# Designing a minibinder against wheat-group BRI1-like protein 2

An exposed strand edge beside a leucine-rich patch poses a double chemical problem: its backbone offers hydrogen bonds, while the neighbouring side chains present an uneven, oily surface. Such a site occurs on serine/threonine-protein kinase BRI1-like protein 2 from Triticinae, possibly represented here by a single domain.

Target sequence: MAGIDLSGNSLSQEIPGGLTTLLGLRYLNLSGNHLSGCIPEDIGNLVLLESLDLSQNQLSGEIPPSFAALKAMSALNLSTNDLSGRIPTGSQLQTLVDPSIYSNNPGLCGFPLKDCVNSSDTDAK

Starting minibinder, 64 residues: MEFVLYYDGDGKILVGIVEKDEVWEVVIEIFKKIRKENPDADLTITAEETEDGFATVRIYVEPN

The two are predicted to dock like this:
């Protein structure tokens, strides 16, 4: 078991790309900081990751498609950020059906949240 | 960075004090070093910030 817990601090920078090189990491908790910027695009490199909590930060941009590579994931919390766009699909990700995983990200859409159609496909204006 | 080693039963706790802006680098480098040297051990790294611009980094290494 290998884990990192930096939760409840005042980390205010972006998540560094070096974090996704920590092969063997099984749990990561960065909740309750002031992290900004995007989730690293290559986060799917952490193929053994079982638990990821990035909640209660100021993360923005889309959830990376590489989340589909996280086949060991059993606990995910991305709530209370500024994430946007369609939630990625993937065999393991679709087993995480609790919409509270993504709550308080007003720009997010797609399963298990509401369909993106209301915000993007029906815009005739 | 200098860490002080403590023993807790069969496990080890390494404690170091770092500047807040060094937390990411320290955590990443120590994770890699300990995992390379102790691939079968349980490893947990935590950090708790203090009000003086530093953070206490704790590394828990337990035999599996």
């Amino acid at each position: 078991m290998a884990g990192i817990d930096l939760s409840g601090n005042s980390l205010s920078q972006e998540i560094p790309g070096g974090l996704t090189t920590l092969l063997g990491l099984r749990y990561l908790n960065l909740s309750g900081n002031h992290l900004s910027g995007c989730i690293p695009e290559d986060i799917g490199n952490l193929v053994l990751l079982e638990s990821l909590d990035l909640s209660q930060n100021q993360l923005s941009g889309e959830i990376p498609p590489s989340f589909a590579a996280l086949k060991a994931m059993s606990a995910l919390n991305l709530s209370t950020n500024d994430l946007s766009g369609r939630i990625p699909t993937g065999s393991q990700l679709q087993t995480l059906v609790d919409p509270s995983i993504y709550s308080n990200n007003p720009g997010l859409c797609g399963f298990p949240l509401k369909d993106c159609v209301n915000s993007s496909d029906t815009d005739a204006k | 960075m200098e860490f002080v080693l403590y023993y807790d039963g069969d496990g080890k706790i390494l404690v170091g004090i770092v500047e807040k802006d060094e937390v990411w680098e320290v955590v990443i480098e120590i994770f890699k070093k300990i995992r390379k040297e102790n691939p079968d051990a349980d490893l947990t790294i935590t950090a708790e910030e203090t009000e003086d611009g530093f953070a206490t980094v704790r590394i828990y290494v337990e035999p599996n």

All structures and binding outcomes here come from computation, not measurement. The binder lays its first helix across the nonpolar patch and pairs its third strand with target M1, G3 and D5. Each round edits the best design so far, called the reference, which is initially the starting design.

## Round 1: F31V

F31V is expected to hurt greatly. The binder's helical F31 lies against target A2, I4, L22 and L25, whereas valine touches only M1 and L22. Binder K32 also loses its hydrogen bond to target T21. Valine is probably too short to fill this hydrophobic space, and the edit is dropped.

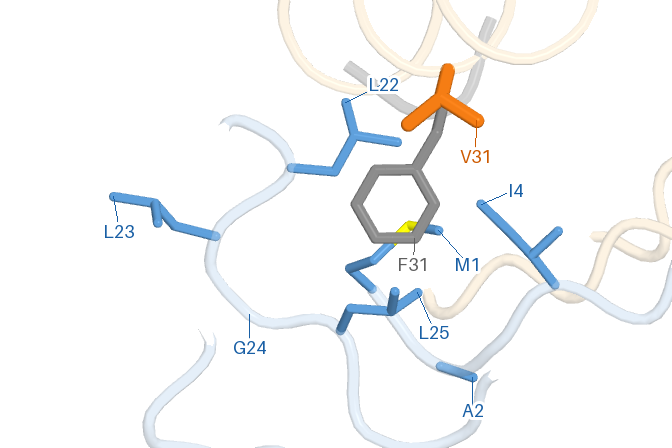
F31V near target A2, I4, L22 and L25, with the old side chain gray, the new one orange and target residues blue. Dashes in these pictures mark polar contacts in a single prediction; the discussion ignores those that don't recur across predictions.

## Round 2: I45G

I45G is predicted to be severely damaging and is discarded. This strand position keeps its backbone hydrogen bonds to target G3 and D5, so the contacts explain little. Flexible glycine may destabilize the strand or remove support for the helix, where binder F31 loses target L25.

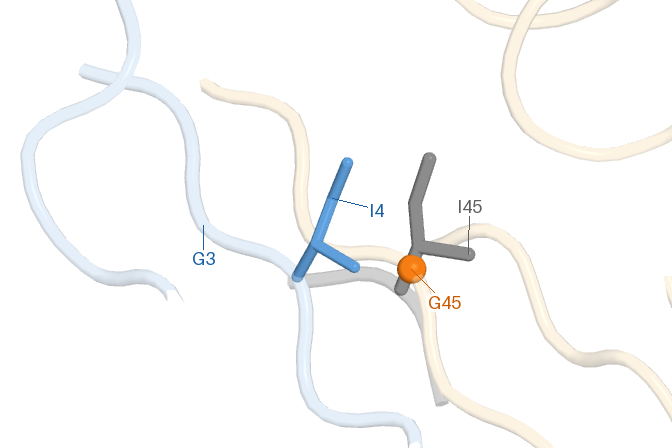
I45G beside target G3 and I4.

## Round 3: D42S

D42S is predicted to be tolerated. The strand aspartate touches target M1 and hydrogen-bonds to its backbone, while serine only grazes it. That contact appears dispensable, but with no gain the reference stands.

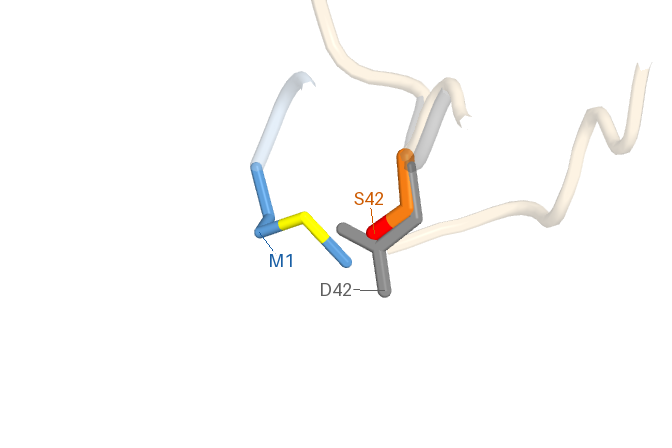
D42S beside target M1.

## Round 4: V27I, F31L and E49D

The calculation strongly disfavors V27I, F31L and E49D together. In the helix, residue 27 shifts from target I4 to L6, and L31 retains only target L22. In the strand, the shorter D49 loses the hydrogen bond to the side chain of target S10. Losing the ring at 31 is a plausible cause, though not isolated here. None is kept.

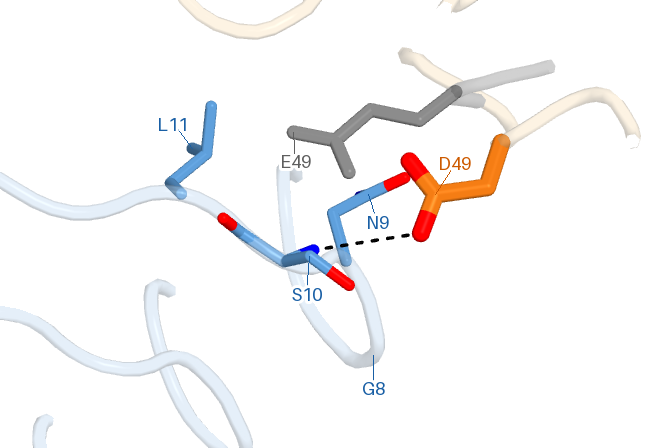
E49D near target N9, S10 and L11.

## Round 5: F31V, R35A and E49K

For F31V, R35A and E49K, the predicted effect is strongly negative. V31 again reaches only target M1 and L22, alanine gives up the helical arginine's contact with target A2, and K49 still hydrogen-bonds to target N9 and S10. Since F31V alone carries a large penalty, the other edits cannot be judged. The set is dropped.

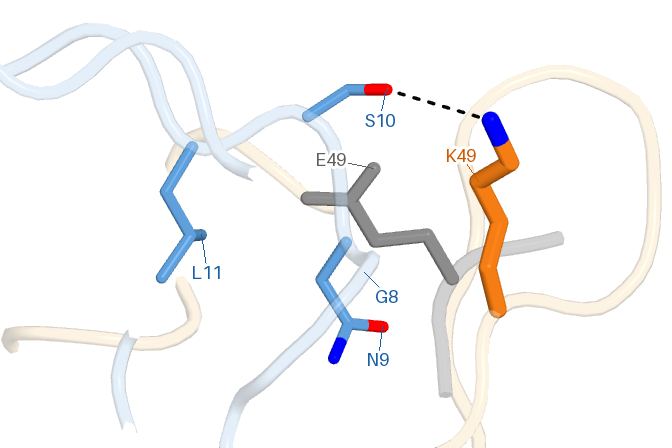
E49K near target N9, S10 and L11.

## Round 6: T46M

T46M has a neutral predicted effect and is not adopted. The strand threonine only brushes target D5 and L6, and methionine merely brushes D5, so the added length finds little to cover.

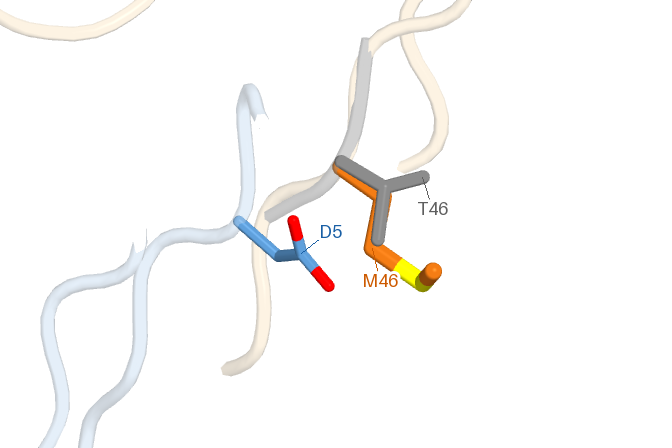
T46M beside target D5.

## Round 7: W24L, I45Q and E48Q

W24L, I45Q and E48Q are jointly expected to hurt. The helical W24 spans target L6, L11, P16, L19, L30 and L35; leucine gains Q13 but gives up L11, L19 and L35. In the strand, Q45 adds contacts with target I4 and L6 and a hydrogen bond to the D5 backbone, while residue 48 stays peripheral. Reduced hydrophobic coverage may outweigh those additions, although the edits are not separated. The reference holds.

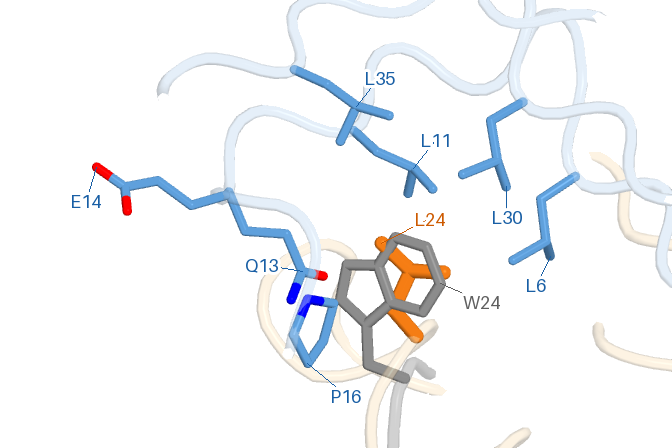
W24L among target L6, L11, P16, L30 and L35.

## Round 8: I28V

I28V is disfavored by the calculation and set aside. The helical isoleucine touches target P16, G18 and L22, but valine keeps only G18. One methylene group apparently matters for reaching the nonpolar side chains flanking that glycine.

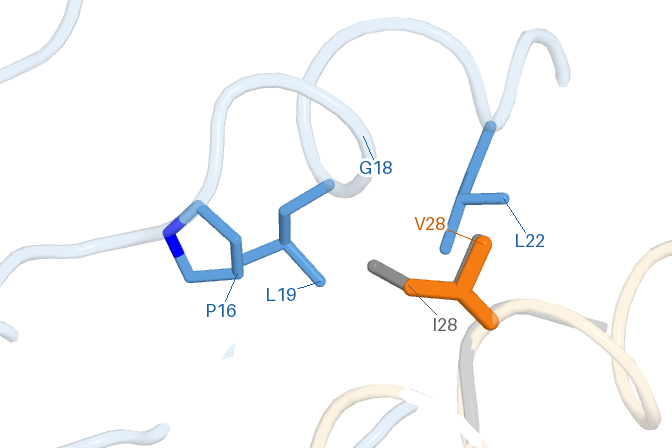
I28V facing target P16, G18, L19 and L22.

## Round 9: L43Y, T44L and I45M

The strand edits L43Y, T44L and I45M are predicted to be tolerated as a group. Backbone pairing persists, Y43 gains target A2, and L44 rests against target G3, I4 and Y27, where threonine only skimmed G3. The contacts do not explain the lack of benefit; gains and costs may cancel. Nothing is carried forward.

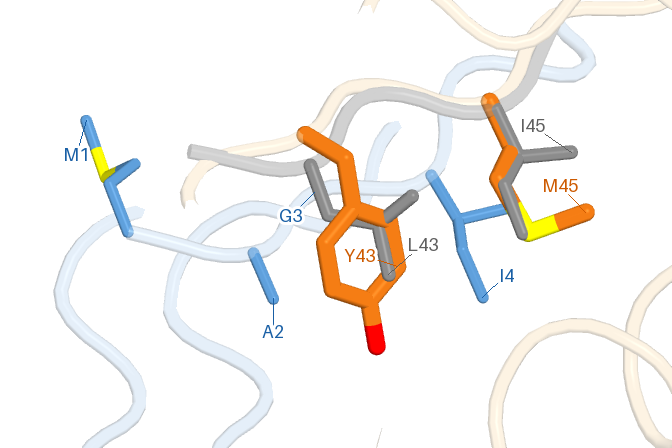
L43Y and I45M along target M1, A2, G3 and I4.

## Round 10: I13L

I13L is expected to make little difference and is not retained. Neither isomer makes steady contact with the target from this position in the binder's second strand.

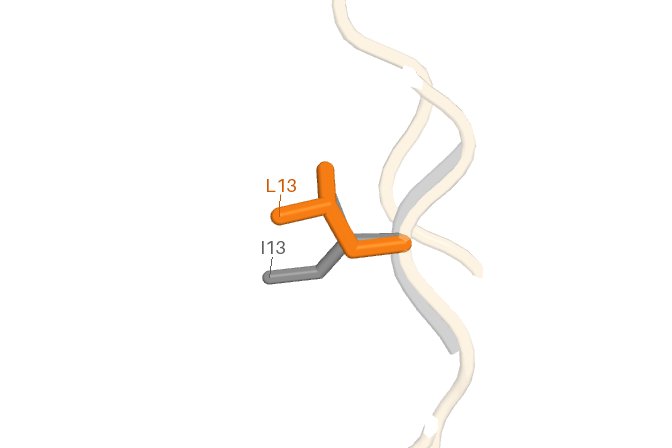
I13L, with no target residue close enough to be drawn.

## Round 11: T46N

The calculation is indifferent to T46N. Asparagine sits more closely against target D5 than threonine does, but gains no hydrogen bond. This strand position seems permissive, and T46 stays.

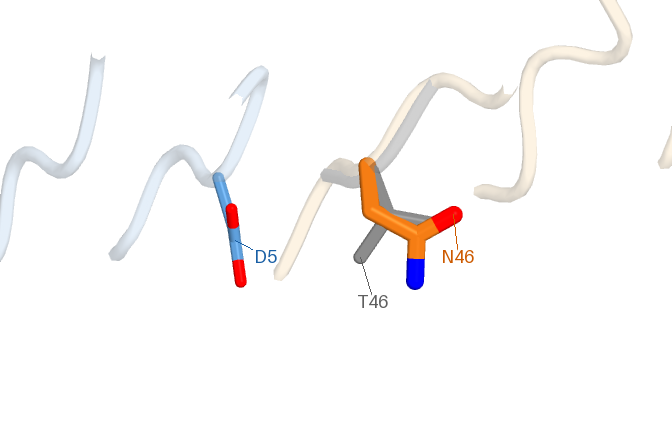
T46N beside target D5.

## Round 12: T44M

T44M is predicted to be advantageous and gives the new reference. In place of threonine's glancing contact with target G3, methionine extends over G3, I4 and Y27. Its long, flexible, nonpolar chain plausibly suits the space left beside glycine and the aromatic ring beyond. Leucine reaches the same residues in round 9 without net gain, so either side-chain shape matters or the accompanying edits mask a benefit.

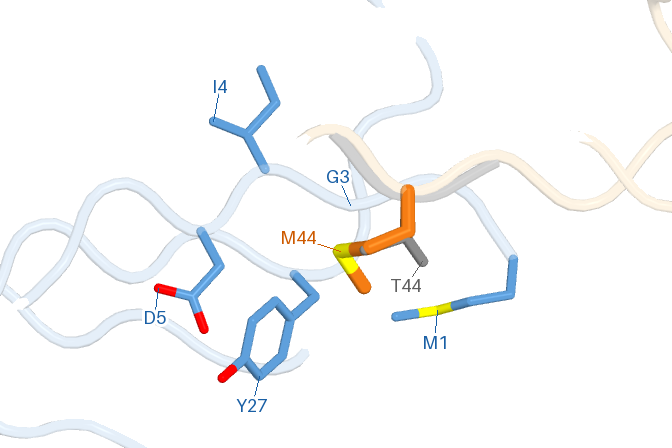
T44M near target G3, I4 and Y27.

## Round 13: E49Y

The predicted effect of E49Y is negative, and it is dropped. At this end of the strand pairing, tyrosine gains target L11 but loses glutamate's hydrogen bonds to S10. Meanwhile binder V23 loses target L6 and L11, and binder W24 loses target L35. The bulky ring may disturb the seating of the helix.

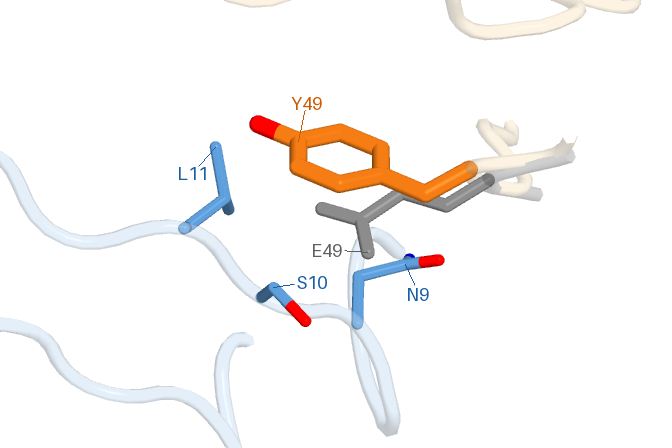
E49Y beside target N9, S10 and L11.

## Round 14: M1P, K20P and W24F

Together, M1P, K20P and W24F are expected to help, and all enter the reference. In the helix, F24 keeps tryptophan's target partners and adds Q13. Binder D21 gains a hydrogen bond to that same glutamine, and binder I28 reaches target L19. P20 only skirts the target, and the binder's terminal P1 makes no steady contact. The smaller ring may fit better, or proline may steady the start of the helix; the credit cannot be divided.

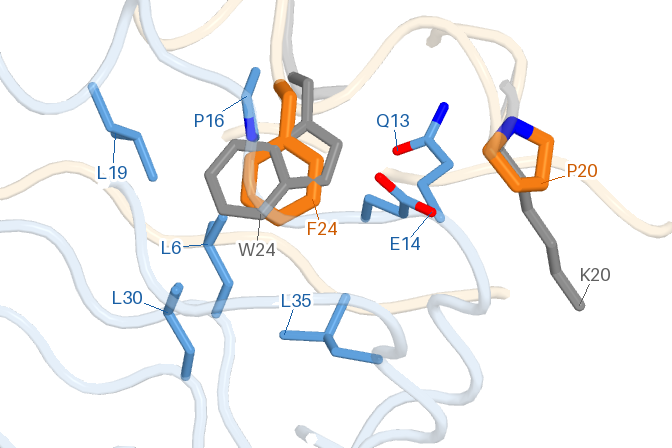
W24F and K20P near target L6, Q13, P16, L19, L30 and L35.

## Round 15: E49P

E49P is predicted to be tolerated, without displacing the reference. Proline forfeits glutamate's hydrogen bonds to target N9 and S10, only grazing G8 and N9. Those bonds thus appear dispensable here, suggesting that tyrosine's penalty arises more from its bulk than from their loss.

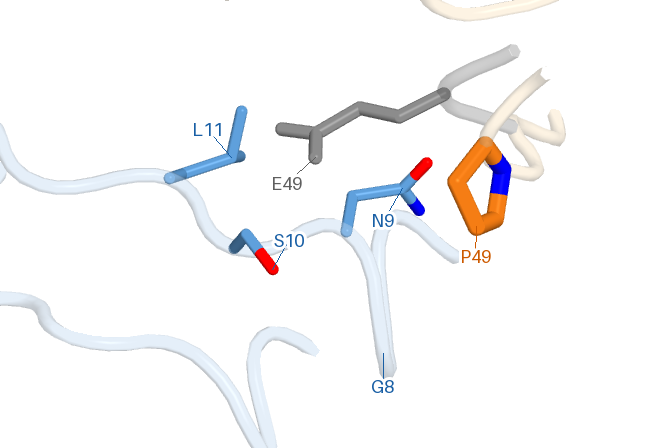
E49P near target G8, N9 and S10.

## Round 16: G11R, D21E and F31Y

G11R, D21E and F31Y have a neutral predicted effect overall and are not kept. R11, in the second strand, makes no steady target contact, and the helical E21 preserves the bond to target Q13. Y31 keeps phenylalanine's contacts and adds hydrogen bonds to the backbone of target L23 and L25, while binder M44 loses target Y27. The new bonds may only repay the cost of removing the hydroxyl from water.

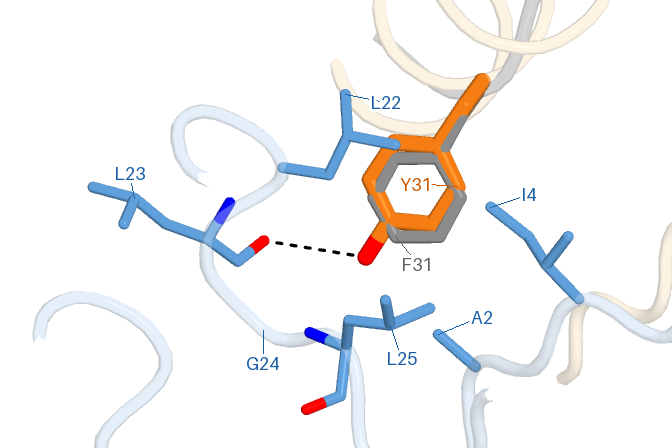
F31Y among target A2, I4, L22, L23 and L25.

## The final design

The best design comes from round 14 and carries M1P, K20P, W24F and T44M. It is predicted to bind better than the start, with a confidently modelled interface.

Final sequence: PEFVLYYDGDGKILVGIVEPDEVFEVVIEIFKKIRKENPDADLMITAEETEDGFATVRIYVEPN

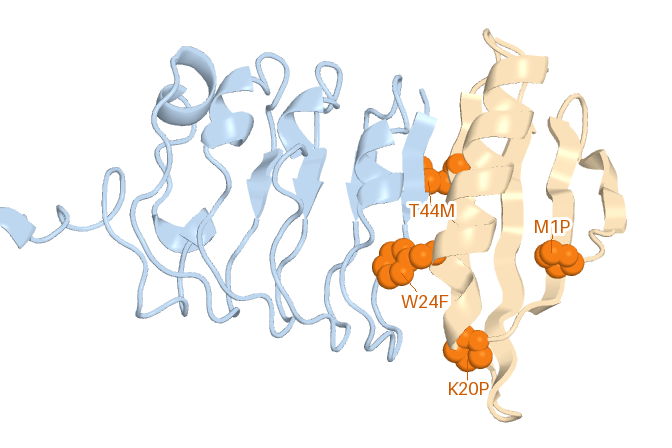
The final complex, with the target pale blue, the binder pale orange and side chains that differ from the start as orange spheres.

## What the target asks of a binder

The predictions favor a helix with large hydrophobic side chains at binder positions 24, 28 and 31. Position 24 suits an aromatic ring spanning the target's leucines around P16, with phenylalanine in the best design. Position 28 prefers isoleucine to valine. Position 31 calls for a ring against target A2, I4, L22 and L25, either phenylalanine or apparently tyrosine.

Alongside the helix, the predictions favor a strand paired with the target's edge through binder positions 43 and 45, with methionine at 44 reaching toward target Y27. Positions 13, 42 and 46 accept the substitutions tried, and extra hydrogen bonds bring no assured gain. The changes to avoid are smaller aliphatic side chains at 28 and 31, probably leucine at 24, glycine at 45 and tyrosine at 49.